A lone tryptophan, set in a loop of acidic residues, marks the site that this nanobody faces on an SCP2 domain-containing protein from Chloroflexota. Every structure and binding outcome described here is computed, not measured.

Target: MPTFETAEDMQDVLRAMAELIQADAALLQASKGKNLTISYEFPDLDVFFYTNFLDGSVEAGLDEWEDADIQLTMDSDIFDGMFTGRVNAAKAAMKGELAFSGNVASAMRLQGLMDDFKRLYLQAKG

Starting nanobody: QVQLVESGGGLVQAGGSLRLSCAASGFTNIILNMAWYRQAPGKEREWVAAIRVKNDHTRYADSVKGRFTISRDNAKNTVYLQMNSLKPEDTAVYYCNVLEKSARSLFRYYWGQGTQVTVSA

Predicted complex (target, then binder):
């Protein structure tokens, strides 16, 4: 069952999430000493998202991001499931519901941010 | 089964040009993206350029913008990288990359074996 009806529905939530991510004190603290860029593609809705952690600053937005350390591709419902706790990311990847490009070190750094992302995503959904 | 075969690499002097090709065969599902990556000795593999199959939208790493052009031939299922104004810093093994989507919304990346590009000063 798709969580988002339209691209605009998802983009509205992701814009809210991006604002929360860029202002979040815990994520700003976690970004110190970290250089990690992450891009997301949602082919079912043709939507894009990115989050960048650049040594004390955090950027997020909806543009296609170039030069990402990790690129994630999944349908929008899988993203919602991962960030609401309904879907396990590793199991989704094993099943092919999630594809990623990146190295192990980058993947480990992303894993450390997941609780903060889930918290902010739930806030963005309302 | 699925194969990605890169060609067109070689030795060229700085300021020169090369055109890389990647022939994709054996795909029975939807190809979403085709891309080029490169890896220099002792460095991590880095993204260079991508093209979205649906609408031929292209994206480039900042280090290659204005010098490299990605394109594809829909009839031959082949992606190209035209590399102009080459610099010694472009020396690397260049890899073709394809993202496939199945009818059940399962996604998989495929990688070629790579082709060496060496740019001499």

Numbering runs sequentially along each chain, not by an antibody scheme. The binder's CDR2 faces acidic target residues, including E64 beside that tryptophan, W65. In CDR3, F107 rests against target P43, T73, M74 and D75 and forms a main-chain hydrogen bond with G96. Each mutant is built on the best design so far, called the template.

L32Y/H57G/S105T/L106W alters all three binder loops. In the template, L32 lies against target P43, H57 grazes target E64, S105 hydrogen-bonds to target D75, and L106 covers target G96 and E97. With these mutations, the binder's predicted hold loosens sharply. No reliable pose emerges; the two larger rings may crowd the interface, but no single mutation can be blamed.

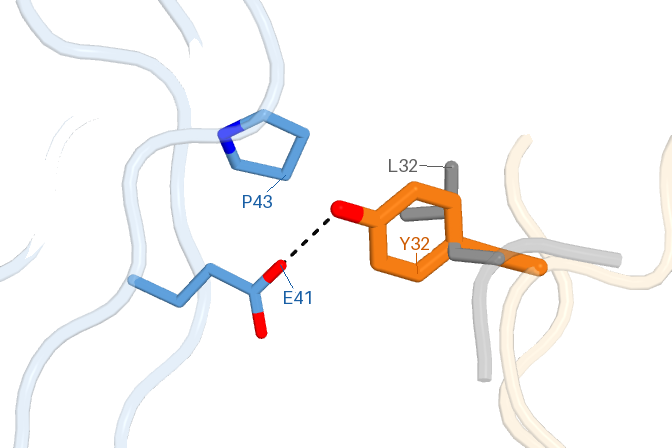
L32Y near target E41 and P43, with the old side chain gray, the new one orange and target residues blue. Dashes in these pictures mark polar contacts in a single prediction; some don't hold up in repeat predictions, and the text doesn't count them.

R52K changes a CDR2 arginine that forms salt bridges with target E41 and E64 and leans on F48. Checked in silico, it looks like a downgrade, and its pose is uncertain. Lysine keeps the charge, so arginine's flat, branched tip probably matters for reaching both acids beside an aromatic ring.

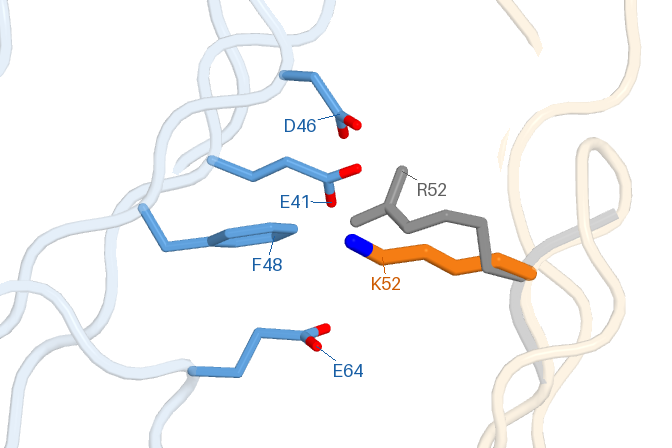
R52K laid onto the template's pose, with target E41, D46, F48 and E64.

Consider S105I, at the CDR3 serine that hydrogen-bonds to target D75. Relative to the template, predicted affinity is greatly lowered. The mutant cannot be placed with confidence, but a branched hydrocarbon is plausibly a poor neighbor for a carboxylate.

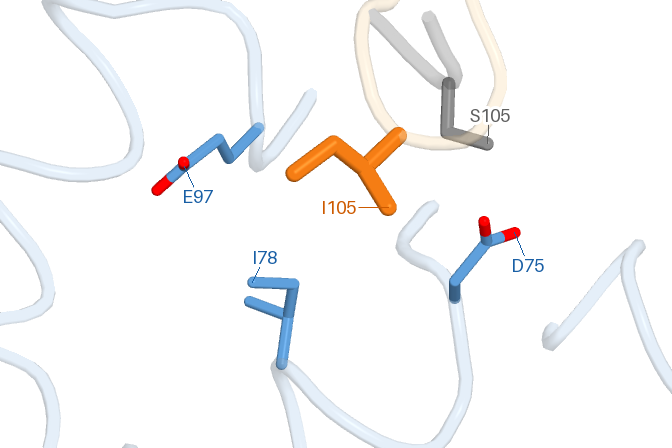
S105I with target D75, I78 and E97.

H57N replaces the CDR2 histidine that brushes target E64. In comparison to the template, this mutant shows a predicted gain in affinity and takes its place. N57 still only brushes E64, but elsewhere binder Y37 gains a hydrogen bond to target Q71, and binder R59 a salt bridge to target E66. The benefit may be indirect, with a smaller side chain letting the binder settle differently.

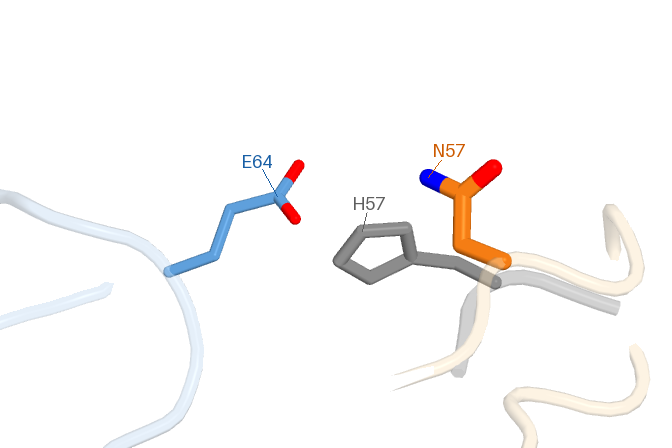
H57N beside target E64.

S105Q puts a longer polar residue in place of the serine bonded to target D75. The mutant shows essentially unchanged binding in the prediction, so the template stays. Glutamine rests against D75 without the hydrogen bond, suggesting that this bond is dispensable and that isoleucine's problem lies in its shape or greasiness.

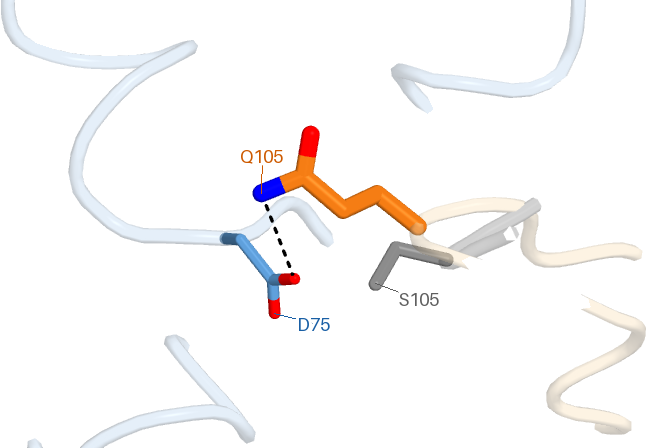
S105Q beside target D75.

L32W/I51F/R59M/L106Y enlarges the leucines touching target P43, G96 and E97, along with I51, which has no lasting target contact. It also removes R59, which hydrogen-bonds to the backbone of target E64 and W65, lies against W65 and pairs with E66. With these mutations, the modelled hold loosens greatly, leaving no dependable pose. Methionine cannot reproduce arginine's polar contacts, though the added rings may also contribute.

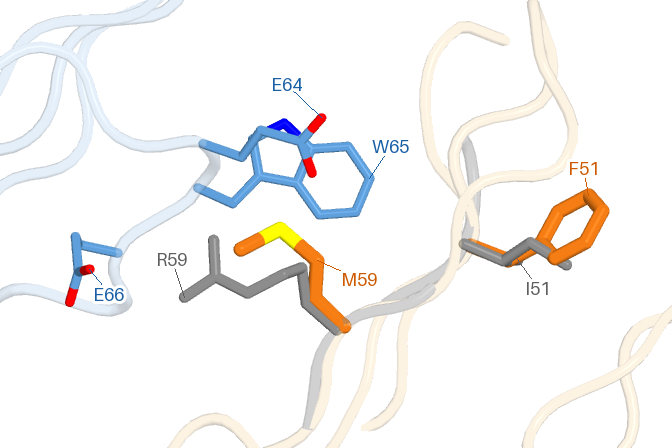
R59M and I51F laid onto the template's pose, with target E64, W65 and E66.

I51L swaps that CDR2 isoleucine, with no steady partner on the target, for its isomer. Checked computationally, it looks like a step down. Leucine makes no steady contact either, so the contacts do not explain the loss.

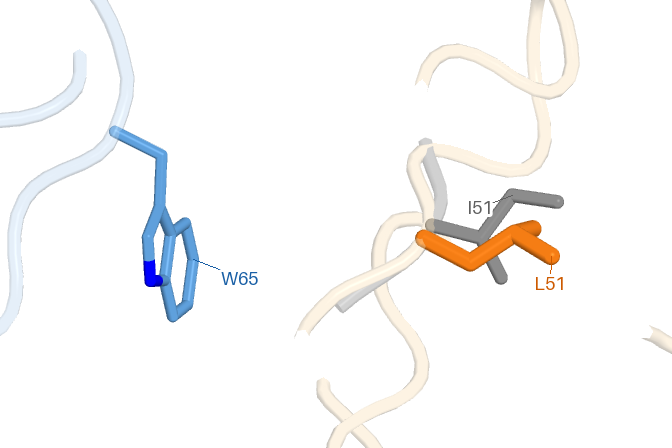
I51L with target W65.

Consider R52H/R59S/L99S/Y109T. Binder R52 currently meets target E41, F48 and W65, while R59 grips the acidic loop; in CDR3, L99 touches target T73 and Y109 lies along target A99, F100 and S101. Relative to the template, computed affinity falls steeply, and no convincing pose remains. Shortening all four side chains probably costs both charge pairing and packing.

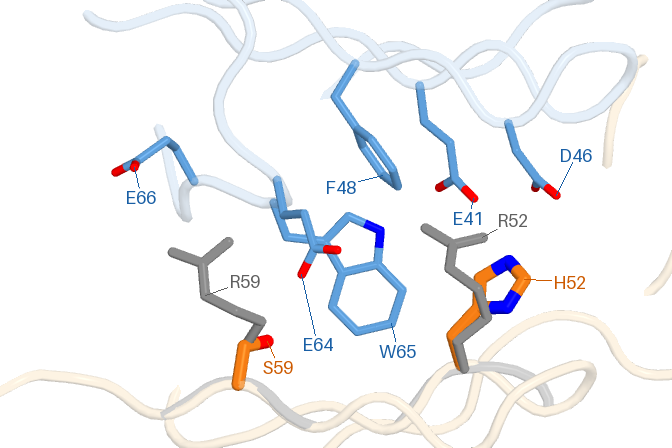
R52H and R59S laid onto the template's pose, with target E41, F48, E64, W65 and E66.

A50L/K54Y/N57Y/Y109A adds bulk to CDR2 and trims CDR3. A50 sits against target W65, K54 pairs with target D46, N57 skims target E64, and Y109 covers the target strand from A99 to S101. Compared with the template, the mutant shows a large predicted loss of affinity. Its pose is unresolved, so crowding near the tryptophan, a missing salt bridge and lost strand packing all remain possible causes.

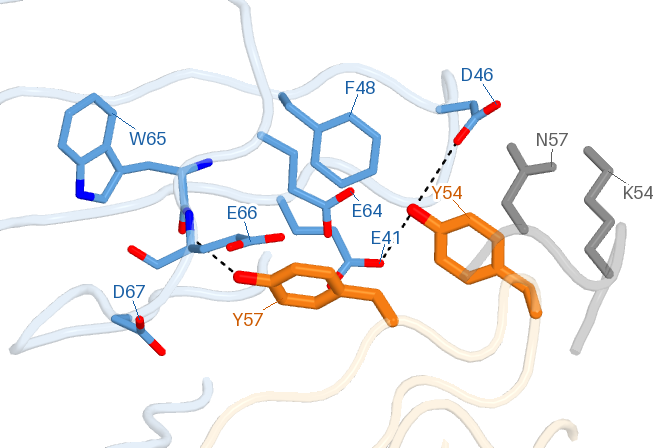
K54Y and N57Y among target residues including D46, E64 and W65.

K54S/N55S/S105G/Y109F removes the lysine paired with target D46, the serine bonded to target D75 and the hydroxyl of the tyrosine on the target strand; binder N55 has no stable contact. This mutant shows much poorer predicted binding and no trustworthy pose. Losing a positive charge opposite an acid is a plausible cause, though it is not isolated here.

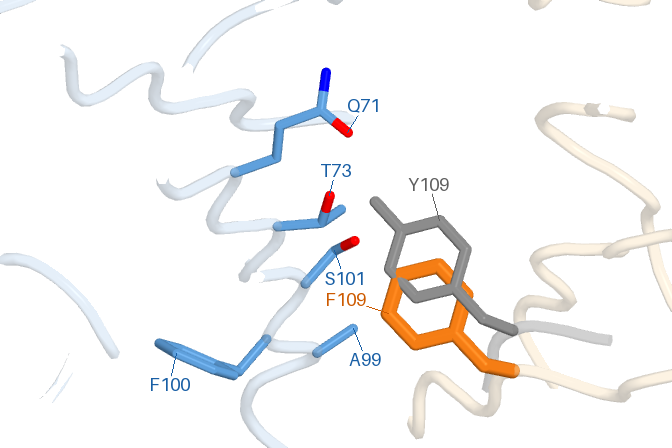
Y109F with target Q71, T73, A99, F100 and S101.

R59V changes only the arginine that holds target E64, W65 and E66. With it, the predicted hold loosens drastically, and the binder has no clear placement. Valine is short and nonpolar, so it presumably cannot engage either the loop's backbone or its negative charge.

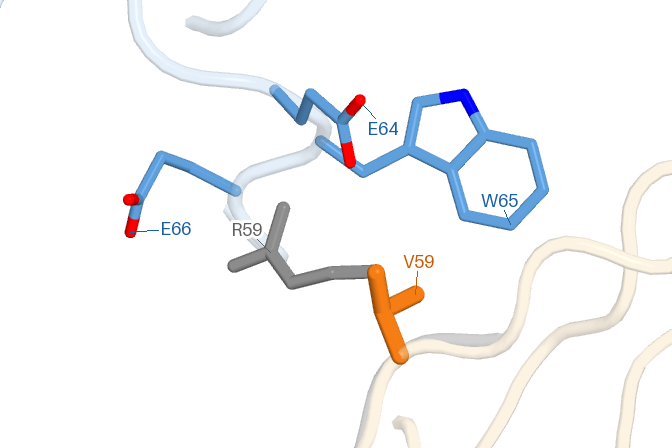
R59V laid onto the template's pose, with target E64, W65 and E66.

Y109H substitutes a smaller, more polar ring for the tyrosine lying on target A99, F100 and S101. Checked in silico, it looks like a major upgrade and becomes the template. H109 hydrogen-bonds to the backbone of target F100 and rests on S101, and the pose shifts. Binder Y37 trades its bond to target Q71 for one to the G102 backbone, binder W47 moves from target D67 to G102, and binder R59 gives up its salt bridge with target E66 while gaining contact with Q71. Histidine's ring nitrogens probably suit the strand's backbone and favor this new seating.

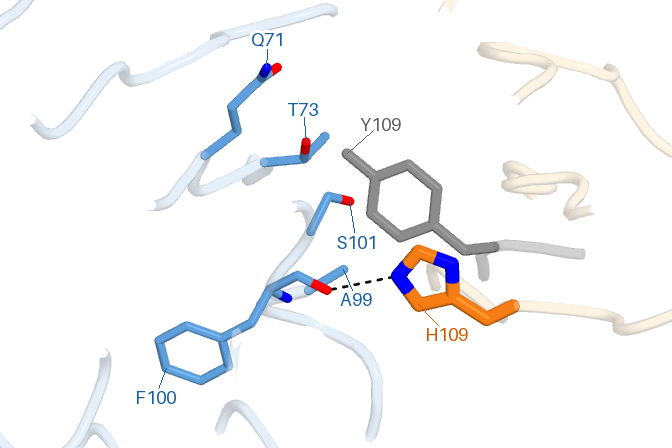
Y109H with target Q71, T73, A99, F100 and S101.

Consider K54R/N55D/N57H/S105G. In the shifted template, K54 pairs with target D46, N55 grazes target E64, N57 hydrogen-bonds to that same glutamate, and S105 bonds to target D75. Predicted affinity is raised, and all four mutations carry forward, restoring the original H57. R54 keeps the salt bridge, D55 has no steady contact, H57 skims E64, and G105 lightly touches target D75, G96 and E97. Binder K101 now pairs with target D75, and binder W47 regains target D67. Meanwhile, binder R52 and K65 lose salt bridges to target E41 and D67, respectively, and R59 stops packing against target Q71. Glycine may make room for K101, but the credit belongs to the set.

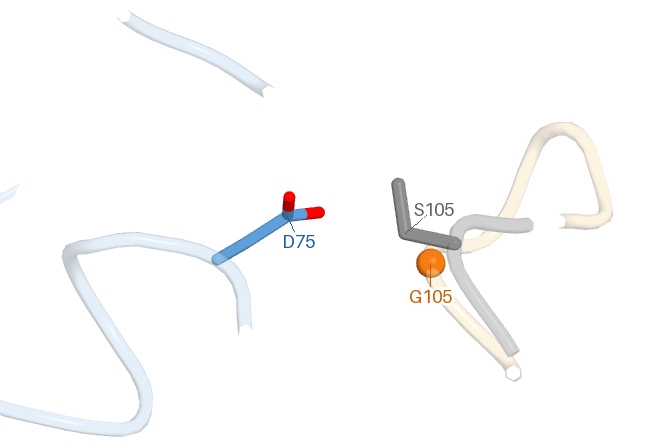
S105G beside target D75.

R54L replaces the arginine paired with target D46. In comparison to the template, the mutant shows a large loss of computed affinity. Leucine finds no lasting partner, and binder Y37 and W47 lose target G102. New contacts from binder R59 to target E64 and from binder F107 to target D75 do not compensate. The salt bridge at position 54 likely helps seat the wider interface.

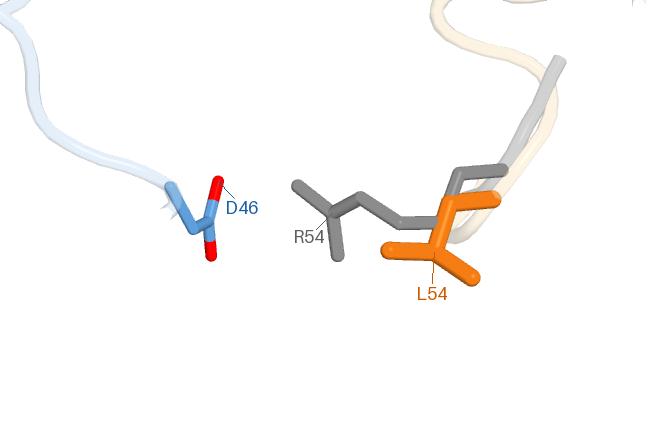
R54L beside target D46.

N33H/K101L/G105T/L106F alters a CDR1 asparagine that grazes target E41, plus three CDR3 residues: the lysine paired with target D75, the glycine skimming target D75, G96 and E97, and the leucine on E97. The mutant shows far poorer modelled binding, with no reliable pose. Lost charge pairing and extra bulk against acidic loops could both contribute.

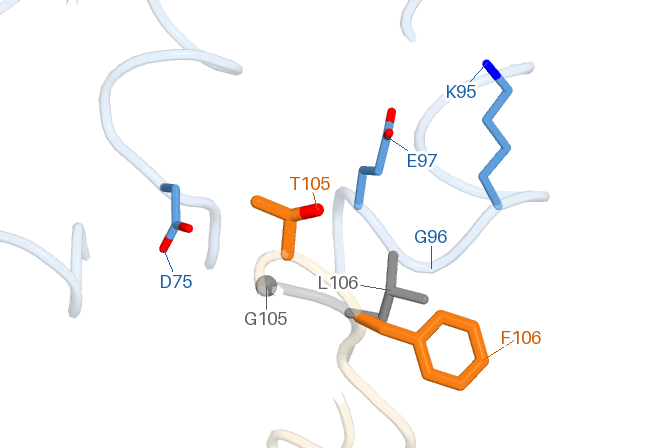
L106F and G105T with target D75, K95, G96 and E97.

R59N shortens the arginine that now lies against target E66 and hydrogen-bonds to its backbone and to Q71. With this mutation, the predicted hold loosens severely, and the pose is uncertain. Since valine also fares badly, the position seems to need arginine's reach or charge, and polarity alone is not enough.

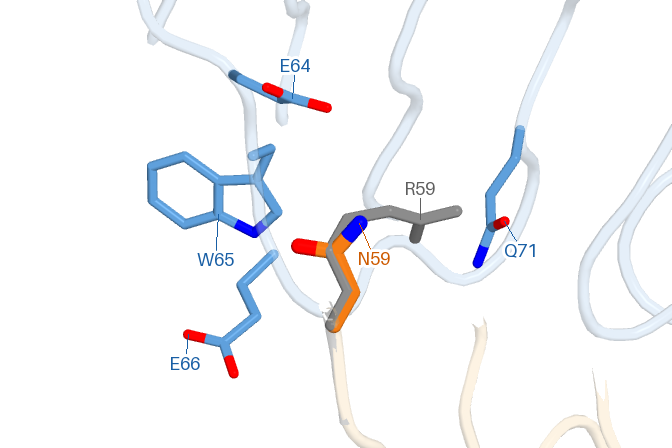
R59N laid onto the template's pose, with target E64, W65, E66 and Q71.

The best design overall carries K54R/N55D/S105G/Y109H. It has a confidently modelled interface and is predicted to bind far better than the starting nanobody.

Final nanobody: QVQLVESGGGLVQAGGSLRLSCAASGFTNIILNMAWYRQAPGKEREWVAAIRVRDDHTRYADSVKGRFTISRDNAKNTVYLQMNSLKPEDTAVYYCNVLEKSARGLFRHYWGQGTQVTVSA

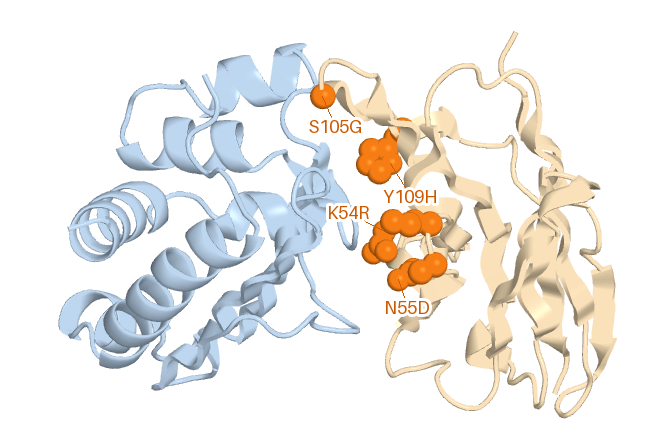
The final complex, with the target pale blue, the binder pale orange and side chains that differ from the start as orange spheres.

For this target, the predictions favor long, positive CDR2 side chains: R52 against target E64 and F48, R54 or a lysine opposite target D46, and R59 reaching target Q71 and the E66 backbone. In CDR3, they favor histidine at 109, bonded to the target's F100 backbone and S101, which gives the largest gain from a single mutation. The best model also pairs binder K101 with target D75, with glycine nearby at 105, where serine and glutamine are tolerated in an earlier template.

Binder L32, L99, L106 and F107 supply nonpolar packing around target P43, T73 and E97, while framework Y37 and W47 meet target G102, although none of these is tested alone. The predictions disfavor short or neutral replacements at binder positions 54 and 59, isoleucine at 105, and even the conservative R52K and I51L. Combinations that add several bulky side chains or strip several contacts at once also fare poorly.